# Mutational analysis of a minibinder against a dynein light chain

The target is a dynein light chain from *Guillardia theta*.

Target sequence: MNYPLVRVRGEQRACYGSDLSAYKHTDMKEEMRAEAVEVIVSSVEKFQNKYDLAAKVVKETMDKKFAPNWHCIIGQGFGFEVMCERNSLLYMFLNGNLAILLFKF

Starting binder sequence: SPELERLLRRALRSGFGSPLTPEEREIIQRAFKRLARRRGRDYYSVRQPGPQRIFFISEDVLRELLEIELQ

The predicted pose of the binder on its target:
């Protein structure tokens, strides 16, 4: 997802993210990770800047595919401290600056 | 614990609108550890530094913690 242009001094500045997802941290096995990334990318594309809706859909989709209890947070780069089930954590970036945290607890 | 119950009810009503104090954070973290032991699954804590740290609690987890606290 590309952000609108951002101008210097309070104007919008161009943000040219590669559309590549970048993993910061995950202990998911490969198959689950690929599925989770696909769900995340699809939801973010569908809901664009409505990140609360995108996160809700990601959570609901993961609950159906991999059983409850998933949690998803989407926002600008953030740190976190969570307790999660082993093999369930994914922290990734889309378009350079959109952070997504997904985990089961 | 009356302090834990108050924190859980506050979170359910309005979320954590203001940052948790260190004491409040410790109380919540102990509750998470008790829930993890009660559930018996393989859980672990993970920490990622960043400009703003989110201490995440979902409504489902808050209600489960409160249910246990009121038993």
């Amino acid at each position: 997802m590309n952000y609108p242009l951002v101008r210097v001094r309070g104007e919008q500045r161009a943000c040219y993210g590669s559309d590549l997802s970048a993993y910061k941290h995950t202990d998911m096995k490969e198959e689950m990770r690929a599925e989770a990334v696909e769900v995340i990318v699809s939801s973010v594309e569908k809901f664009q800047n409505k990140y609360d809706l995108a996160a809700k859909v990601v959570k609901e989709t993961m609950d159906k595919k991999f059983a409850p209890n998933w949690h998803c947070i989407i926002g600008q780069g953030f740190g976190f401290e969570v307790m999660c089930e082993r093999n369930s954590l994914l922290y990734m970036f889309l378009n350079g600056n959109l952070a997504i945290l997904l985990f089961k607890f | 614990s009356p302090e834990l119950e108050r924190l859980l009810r506050r979170a359910l009503r309005s979320g954590f609108g203001s940052p948790l104090t260190p004491e409040e954070r410790e109380i919540i973290q102990r509750a998470f550890k008790r829930l993890a032991r009660r559930r018996g699954r393989d859980y672990y804590s993970v920490r990622q530094p960043g400009p703003q740290r989110i201490f995440f609690i979902s409504e489902d987890v808050l209600r489960e913690l409160l249910e246990i606290e009121l038993q």

All structures and binding effects described here are computed predictions, and none has been checked by experiment.

## 1. R39N and F55V

Combining R39N and F55V in the binder gives a poorer predicted binder. Originally, R39 in helix 2 hydrogen-bonds to the backbone of target F105, and loop residue F55 grazes target E81. The variant has no reliably modelled pose, so neither mutation can be singled out. The starting design remains the parent sequence, which is replaced only when a variant improves on it.

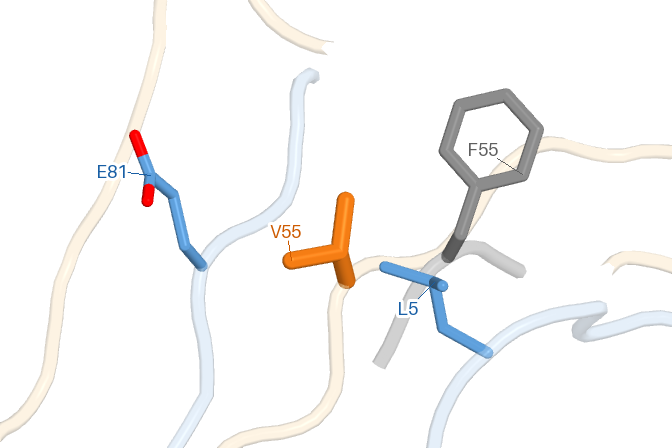
F55V near target L5 and E81, with the old side chain in gray, the new one in orange and target residues in blue. Each close-up shows one of several predicted models, with close polar atoms joined by dashes; only those that persist from model to model count as bonds in the text.

## 2. F32M

With F32M, the modelled interface improves greatly. In helix 2, phenylalanine rests against target F105, whereas methionine reaches both F105 and M83, possibly because a flexible chain fits this hydrophobic patch better than a rigid ring. The pose also shifts: binder F56 gains target V82, binder I57 forms a backbone hydrogen bond with target V6, and binder S58 leaves target H71. This variant becomes the parent sequence.

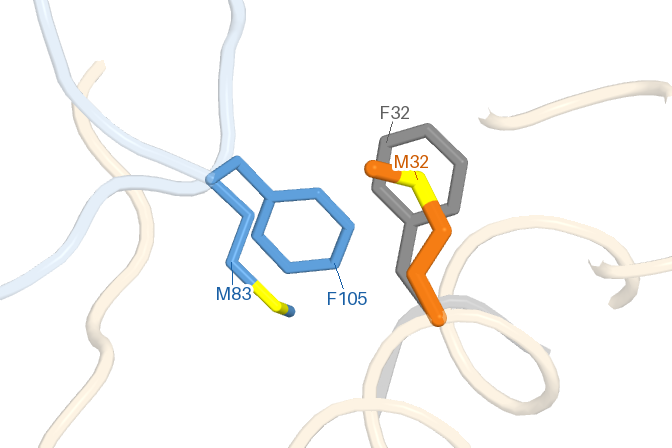
F32M beside target M83 and F105, with the old binder superimposed on the new pose.

## 3. A11K

A11K leaves predicted binding essentially unchanged. The helix 1 alanine makes a backbone hydrogen bond to target R7, while lysine finds no stable partner and the pose shifts. That bond appears dispensable, and the mutation is not kept.

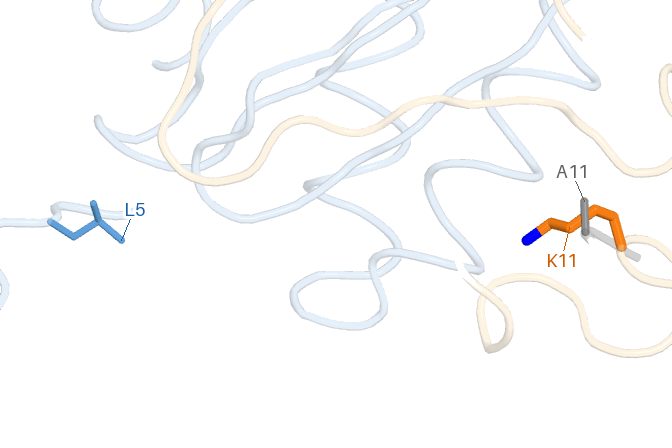
A11K near target L5.

## 4. A36Y

The A36Y variant is expected to be a much weaker binder. A36, in helix 2, lies just within reach of target M83 and F105. With tyrosine there, no dependable pose emerges, suggesting that the ring is too large for the space.

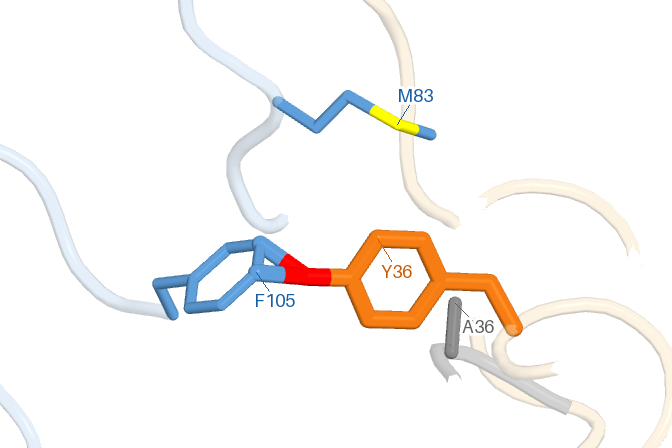
A36Y with target M83 and F105.

## 5. V61Y

The modelled interface deteriorates sharply with V61Y. Valine in helix 3 touches target F105. Tyrosine keeps that contact, extends to target N69 and H71, and hydrogen-bonds to N69 and the F105 backbone. However, binder L35 and R39 both lose their hold on F105, so the bulkier residue probably gains its contacts at the expense of more useful ones.

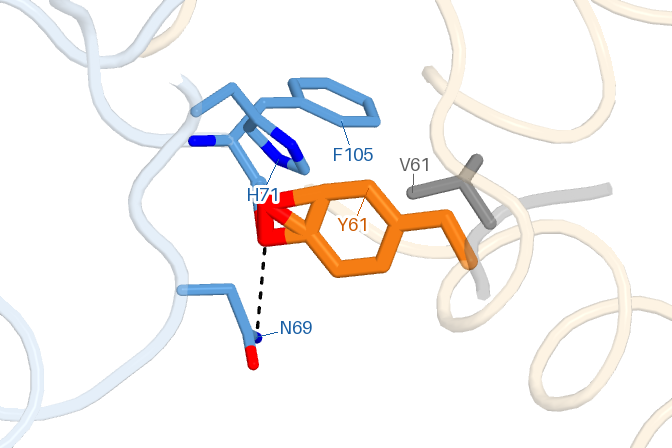
V61Y among target N69, H71 and F105.

## 6. Q48L and V61I

Together, Q48L and V61I yield a poorer predicted binder. In strand 1, leucine retains the glutamine's backbone bond to target F80 and its packing with F80 and Y91, but loses Y23. Isoleucine at 61 adds target H71 to its F105 contact, while binder M32 parts from target M83. Either mutation could be responsible.

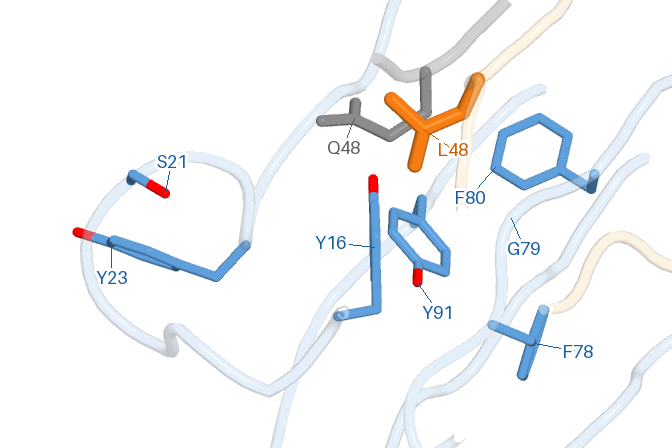
Q48L surrounded by target residues including Y23, F80 and Y91.

## 7. D42E and Y44I

The variant carrying D42E and Y44I is expected to bind more weakly. Glutamate preserves the loop aspartate's salt bridge, packing and backbone bond with target R86. In strand 1, isoleucine stays against target C84 and R86 but loses the tyrosine's hydrogen bond and packing with D27. That loss is a plausible cause, although the pair does not isolate it.

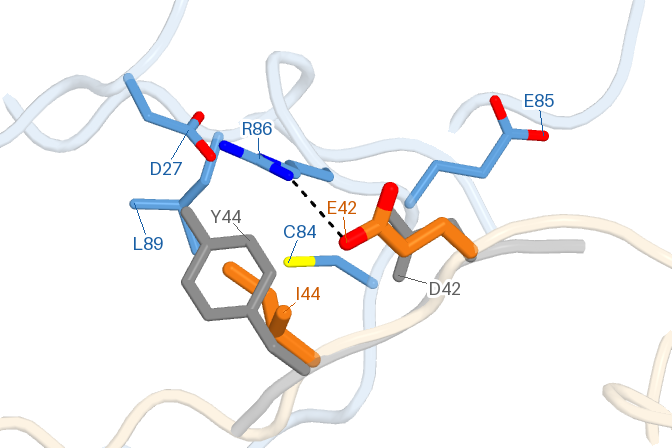
Y44I and D42E with target D27, C84, E85, R86 and L89.

## 8. Y43E and L62F

Y43E with L62F produces a far poorer predicted binder. Y43 in strand 1 lies across target M83, C84, E85 and F105, of which glutamate keeps only M83. In helix 3, phenylalanine at 62 contacts target V6 where leucine met R7. Replacing a broad aromatic surface with a negative charge near target E85 is the likelier cause, but L62F may contribute.

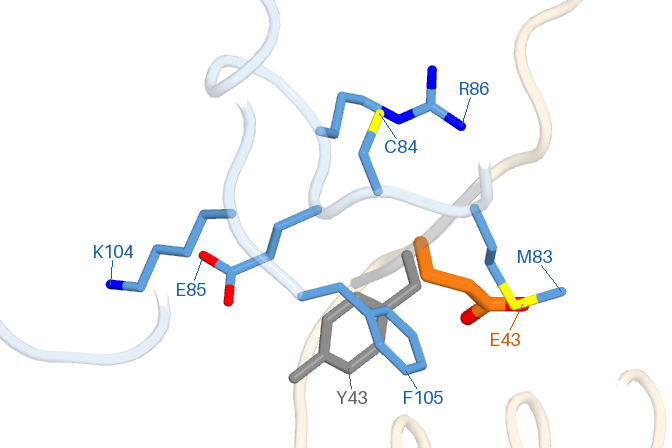
Y43E alongside target M83, C84, E85 and F105.

## 9. A36V

A36V makes the modelled interface deteriorate. Valine turns the alanine's marginal contacts with target M83 and F105 into real packing, but binder Y43 loses M83, and binder F56 loses target F78 and F80. As with tyrosine, extra bulk here seems to disturb the surrounding fit.

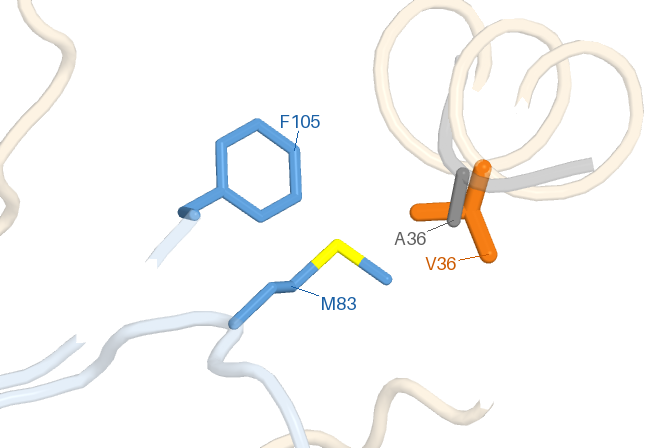
A36V against target M83 and F105.

## 10. A11L and E59P

Predicted binding is about the same with A11L and E59P. Leucine at 11 loses the alanine's bond to target R7. In helix 3, E59 contacts target R7 and R9 and pairs with the V8 backbone, whereas proline only brushes Y3. These contacts with the target's N-terminal segment apparently contribute little. Neither mutation is retained.

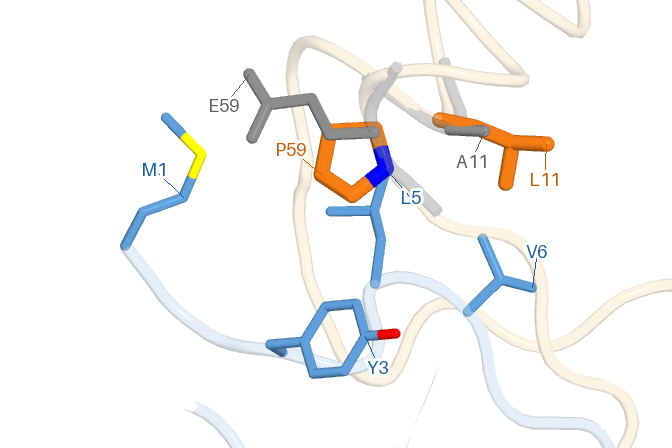
E59P and A11L near target M1, Y3, L5 and V6, with the old binder overlaid on the new pose.

## 11. F56P

The F56P variant is a better predicted binder. The loop phenylalanine contacts target V6, I73, F78, F80, V82 and L101 and makes a backbone bond with E81. Proline gives up that bond and sits against I73, V82 and F103, while binder I54 gains target F78 and F80. Proline may stiffen the loop and leave room for I54 to settle. Although binder M32 loses target M83, this variant becomes the parent sequence.

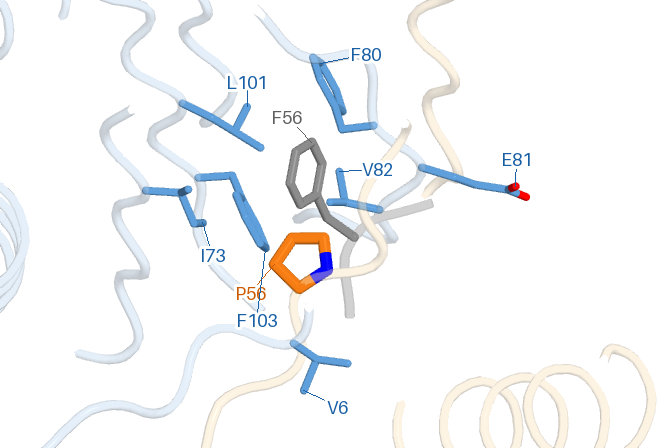
F56P with target residues including I73, F80, V82 and F103.

## 12. G50Y

With G50Y, the design is expected to be a weaker binder. The loop glycine skims target G79, and tyrosine adds only glancing contacts with E11, R13 and F78. The contacts do not explain the decline, but the turn between the binder's strands may need glycine's backbone freedom.

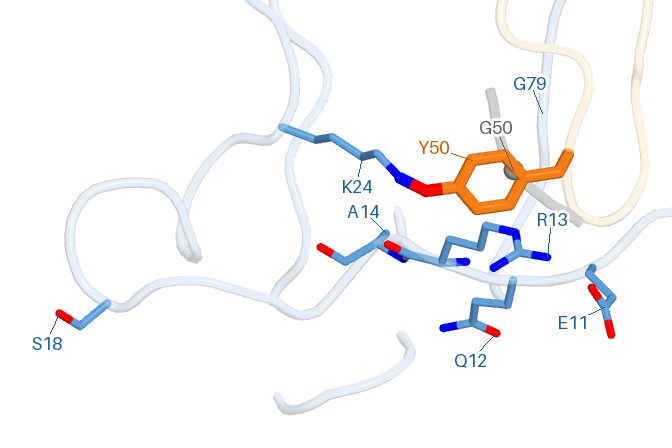
G50Y near target residues including E11, R13 and G79.

## 13. S58A

The modelled interface is neither better nor worse with S58A. This loop position exchanges a contact with target Y3 for one with H71, so the serine hydroxyl appears unimportant. The parent sequence is unchanged.

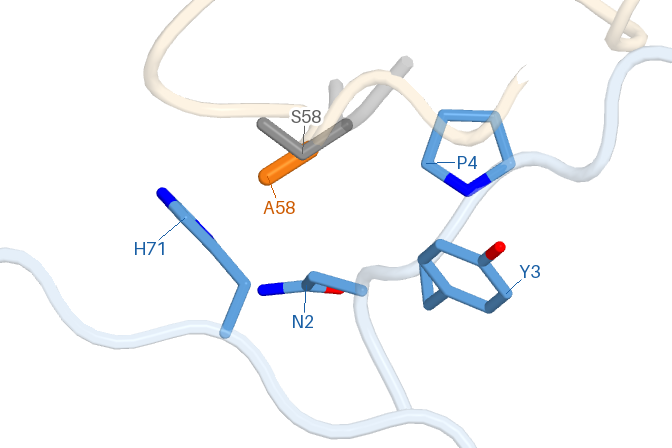
S58A with target N2, Y3, P4 and H71.

## 14. R53M and I57V

Introducing R53M and I57V improves the modelled interface. In strand 2, methionine lies against target G79 and F80 just as arginine does, but without the charge. In the loop, valine loses the isoleucine's faint contacts with target P4 and V6. The pose shifts, bringing binder R47 against target E81. An uncharged chain may suit F80 better, but the benefit cannot be assigned to one mutation. Both enter the parent sequence.

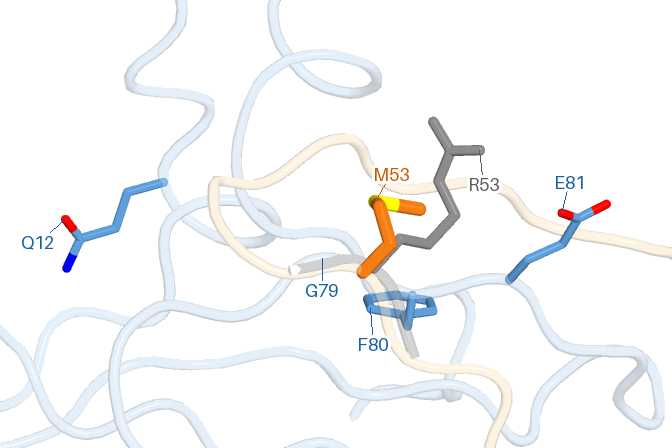
R53M beside target Q12, G79, F80 and E81.

## 15. D42R

D42R results in a poorer predicted binder. The aspartate's salt bridge, packing and backbone bond with target R86 all disappear, leaving two positive charges close together. Their repulsion probably drives the accompanying shift in pose, and new contacts with target Y3 and V6 do not compensate.

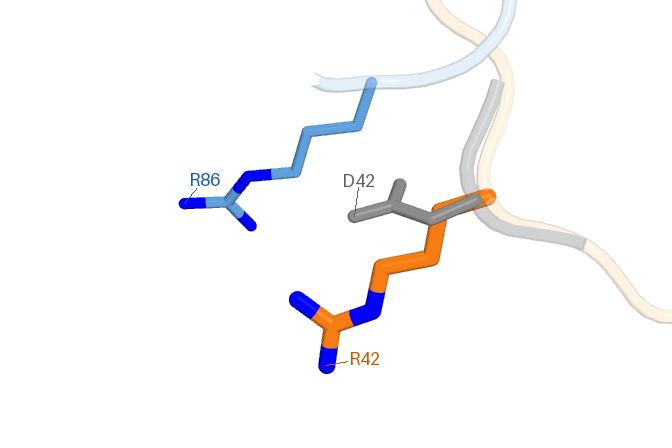
D42R and target R86, with the old binder placed onto the new pose.

## 16. Q52E and V61F

A much weaker binder is expected from Q52E plus V61F. Glutamate in strand 2 keeps the glutamine's backbone bond to target G79. Phenylalanine at 61 still touches target F105, but binder R39 no longer packs there. The resemblance to V61Y suggests crowding around F105, although the added charge at 52 is not tested separately.

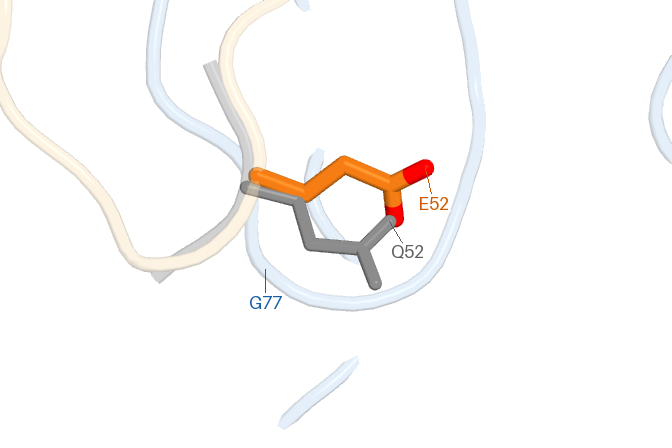
Q52E near target G77.

## 17. L35Y

The modelled interface deteriorates when L35Y is introduced. Both side chains meet target F105 from helix 2, but with tyrosine, binder R39 loses its packing with F105 and binder Y44 its packing with target D27. The larger ring may displace its neighbours.

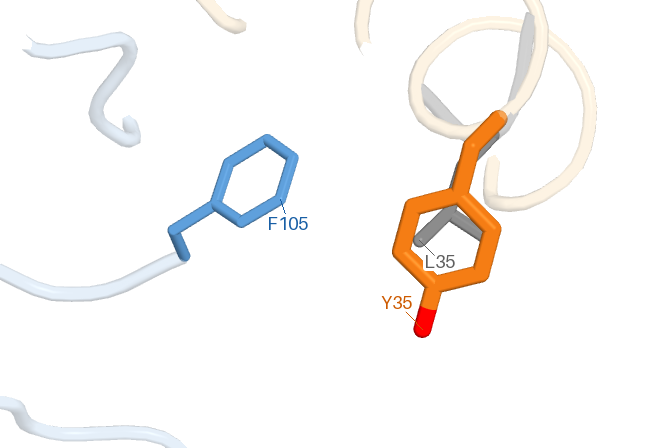
L35Y next to target F105.

## 18. Y44F

The Y44F variant is expected to be a weaker binder. Phenylalanine keeps the packing with target D27, C84 and R86 and adds E85, but cannot hydrogen-bond to D27. The pose shifts, and binder R39 loses its packing with target F105. Since only a hydroxyl is removed, the D27 bond probably matters, consistent with the variant containing Y44I.

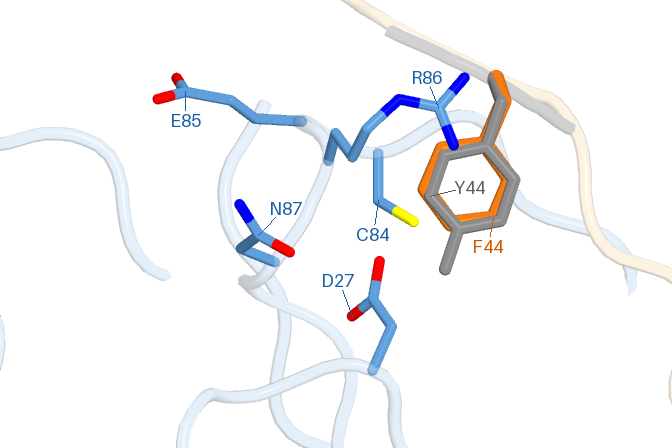
Y44F with target D27, C84, E85 and R86, the old binder being superimposed on the new pose.

## 19. R39I

R39I gives a far poorer predicted binder. Arginine lies against target F105 and hydrogen-bonds to its backbone, whereas isoleucine makes no lasting target contact. The pose shifts, and binder L35 also loses F105. Both this result and the variant containing R39N suggest a need for a long hydrogen-bond donor.

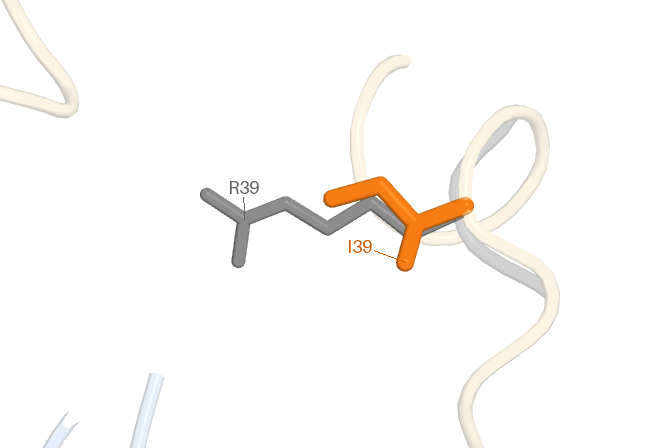
R39I, with the old binder overlaid on the new pose and no target residue close enough to be drawn.

## Best design

The best design is variant 14, which carries F32M, R53M, F56P and I57V. It is a far better predicted binder than the starting design, and its interface is modelled with confidence.

Final binder sequence: SPELERLLRRALRSGFGSPLTPEEREIIQRAMKRLARRRGRDYYSVRQPGPQMIFPVSEDVLRELLEIELQ

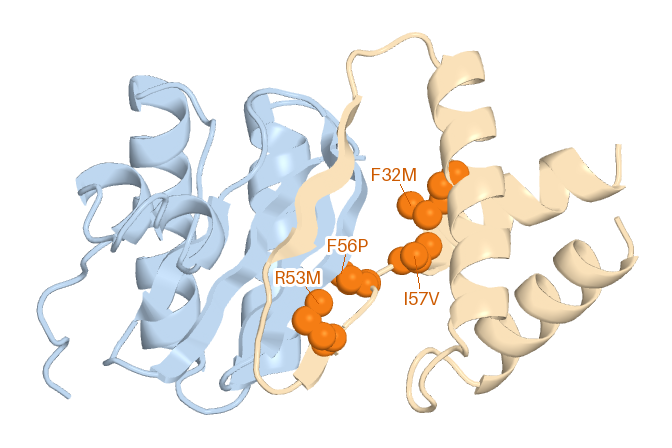
The final complex, with the target in pale blue, the binder in pale orange and side chains that differ from the start as orange spheres.

## What the target wants

The predictions favor a binder that pairs its backbone with target G79 to R86, here through binder positions 42, 44, 46, 48, 52 and 54. Beside target R86, they favor an acidic residue at 42 and disfavor a positive one. Position 44 does best as tyrosine, whose hydroxyl reaches target D27, and the aromatic Y43 appears worth keeping across target M83 to F105.

Around target F105, the preferred binder residues are a flexible methionine at 32, leucine at 35, a small alanine at 36, arginine at 39 and valine at 61. Added bulk at 35, 36 or 61 is best avoided, since every variant containing it is predicted to bind more weakly, even when it adds contacts.

At the hydrophobic surface of target I73, F78, F80, V82 and F103, the models favor a compact proline at binder position 56 alongside I54, with glycine retained at 50. M53 and V57 are supported only as a pair. Binder positions 11, 58 and 59 tolerate the changes tried, and contacts with the target's N-terminal segment appear to offer little.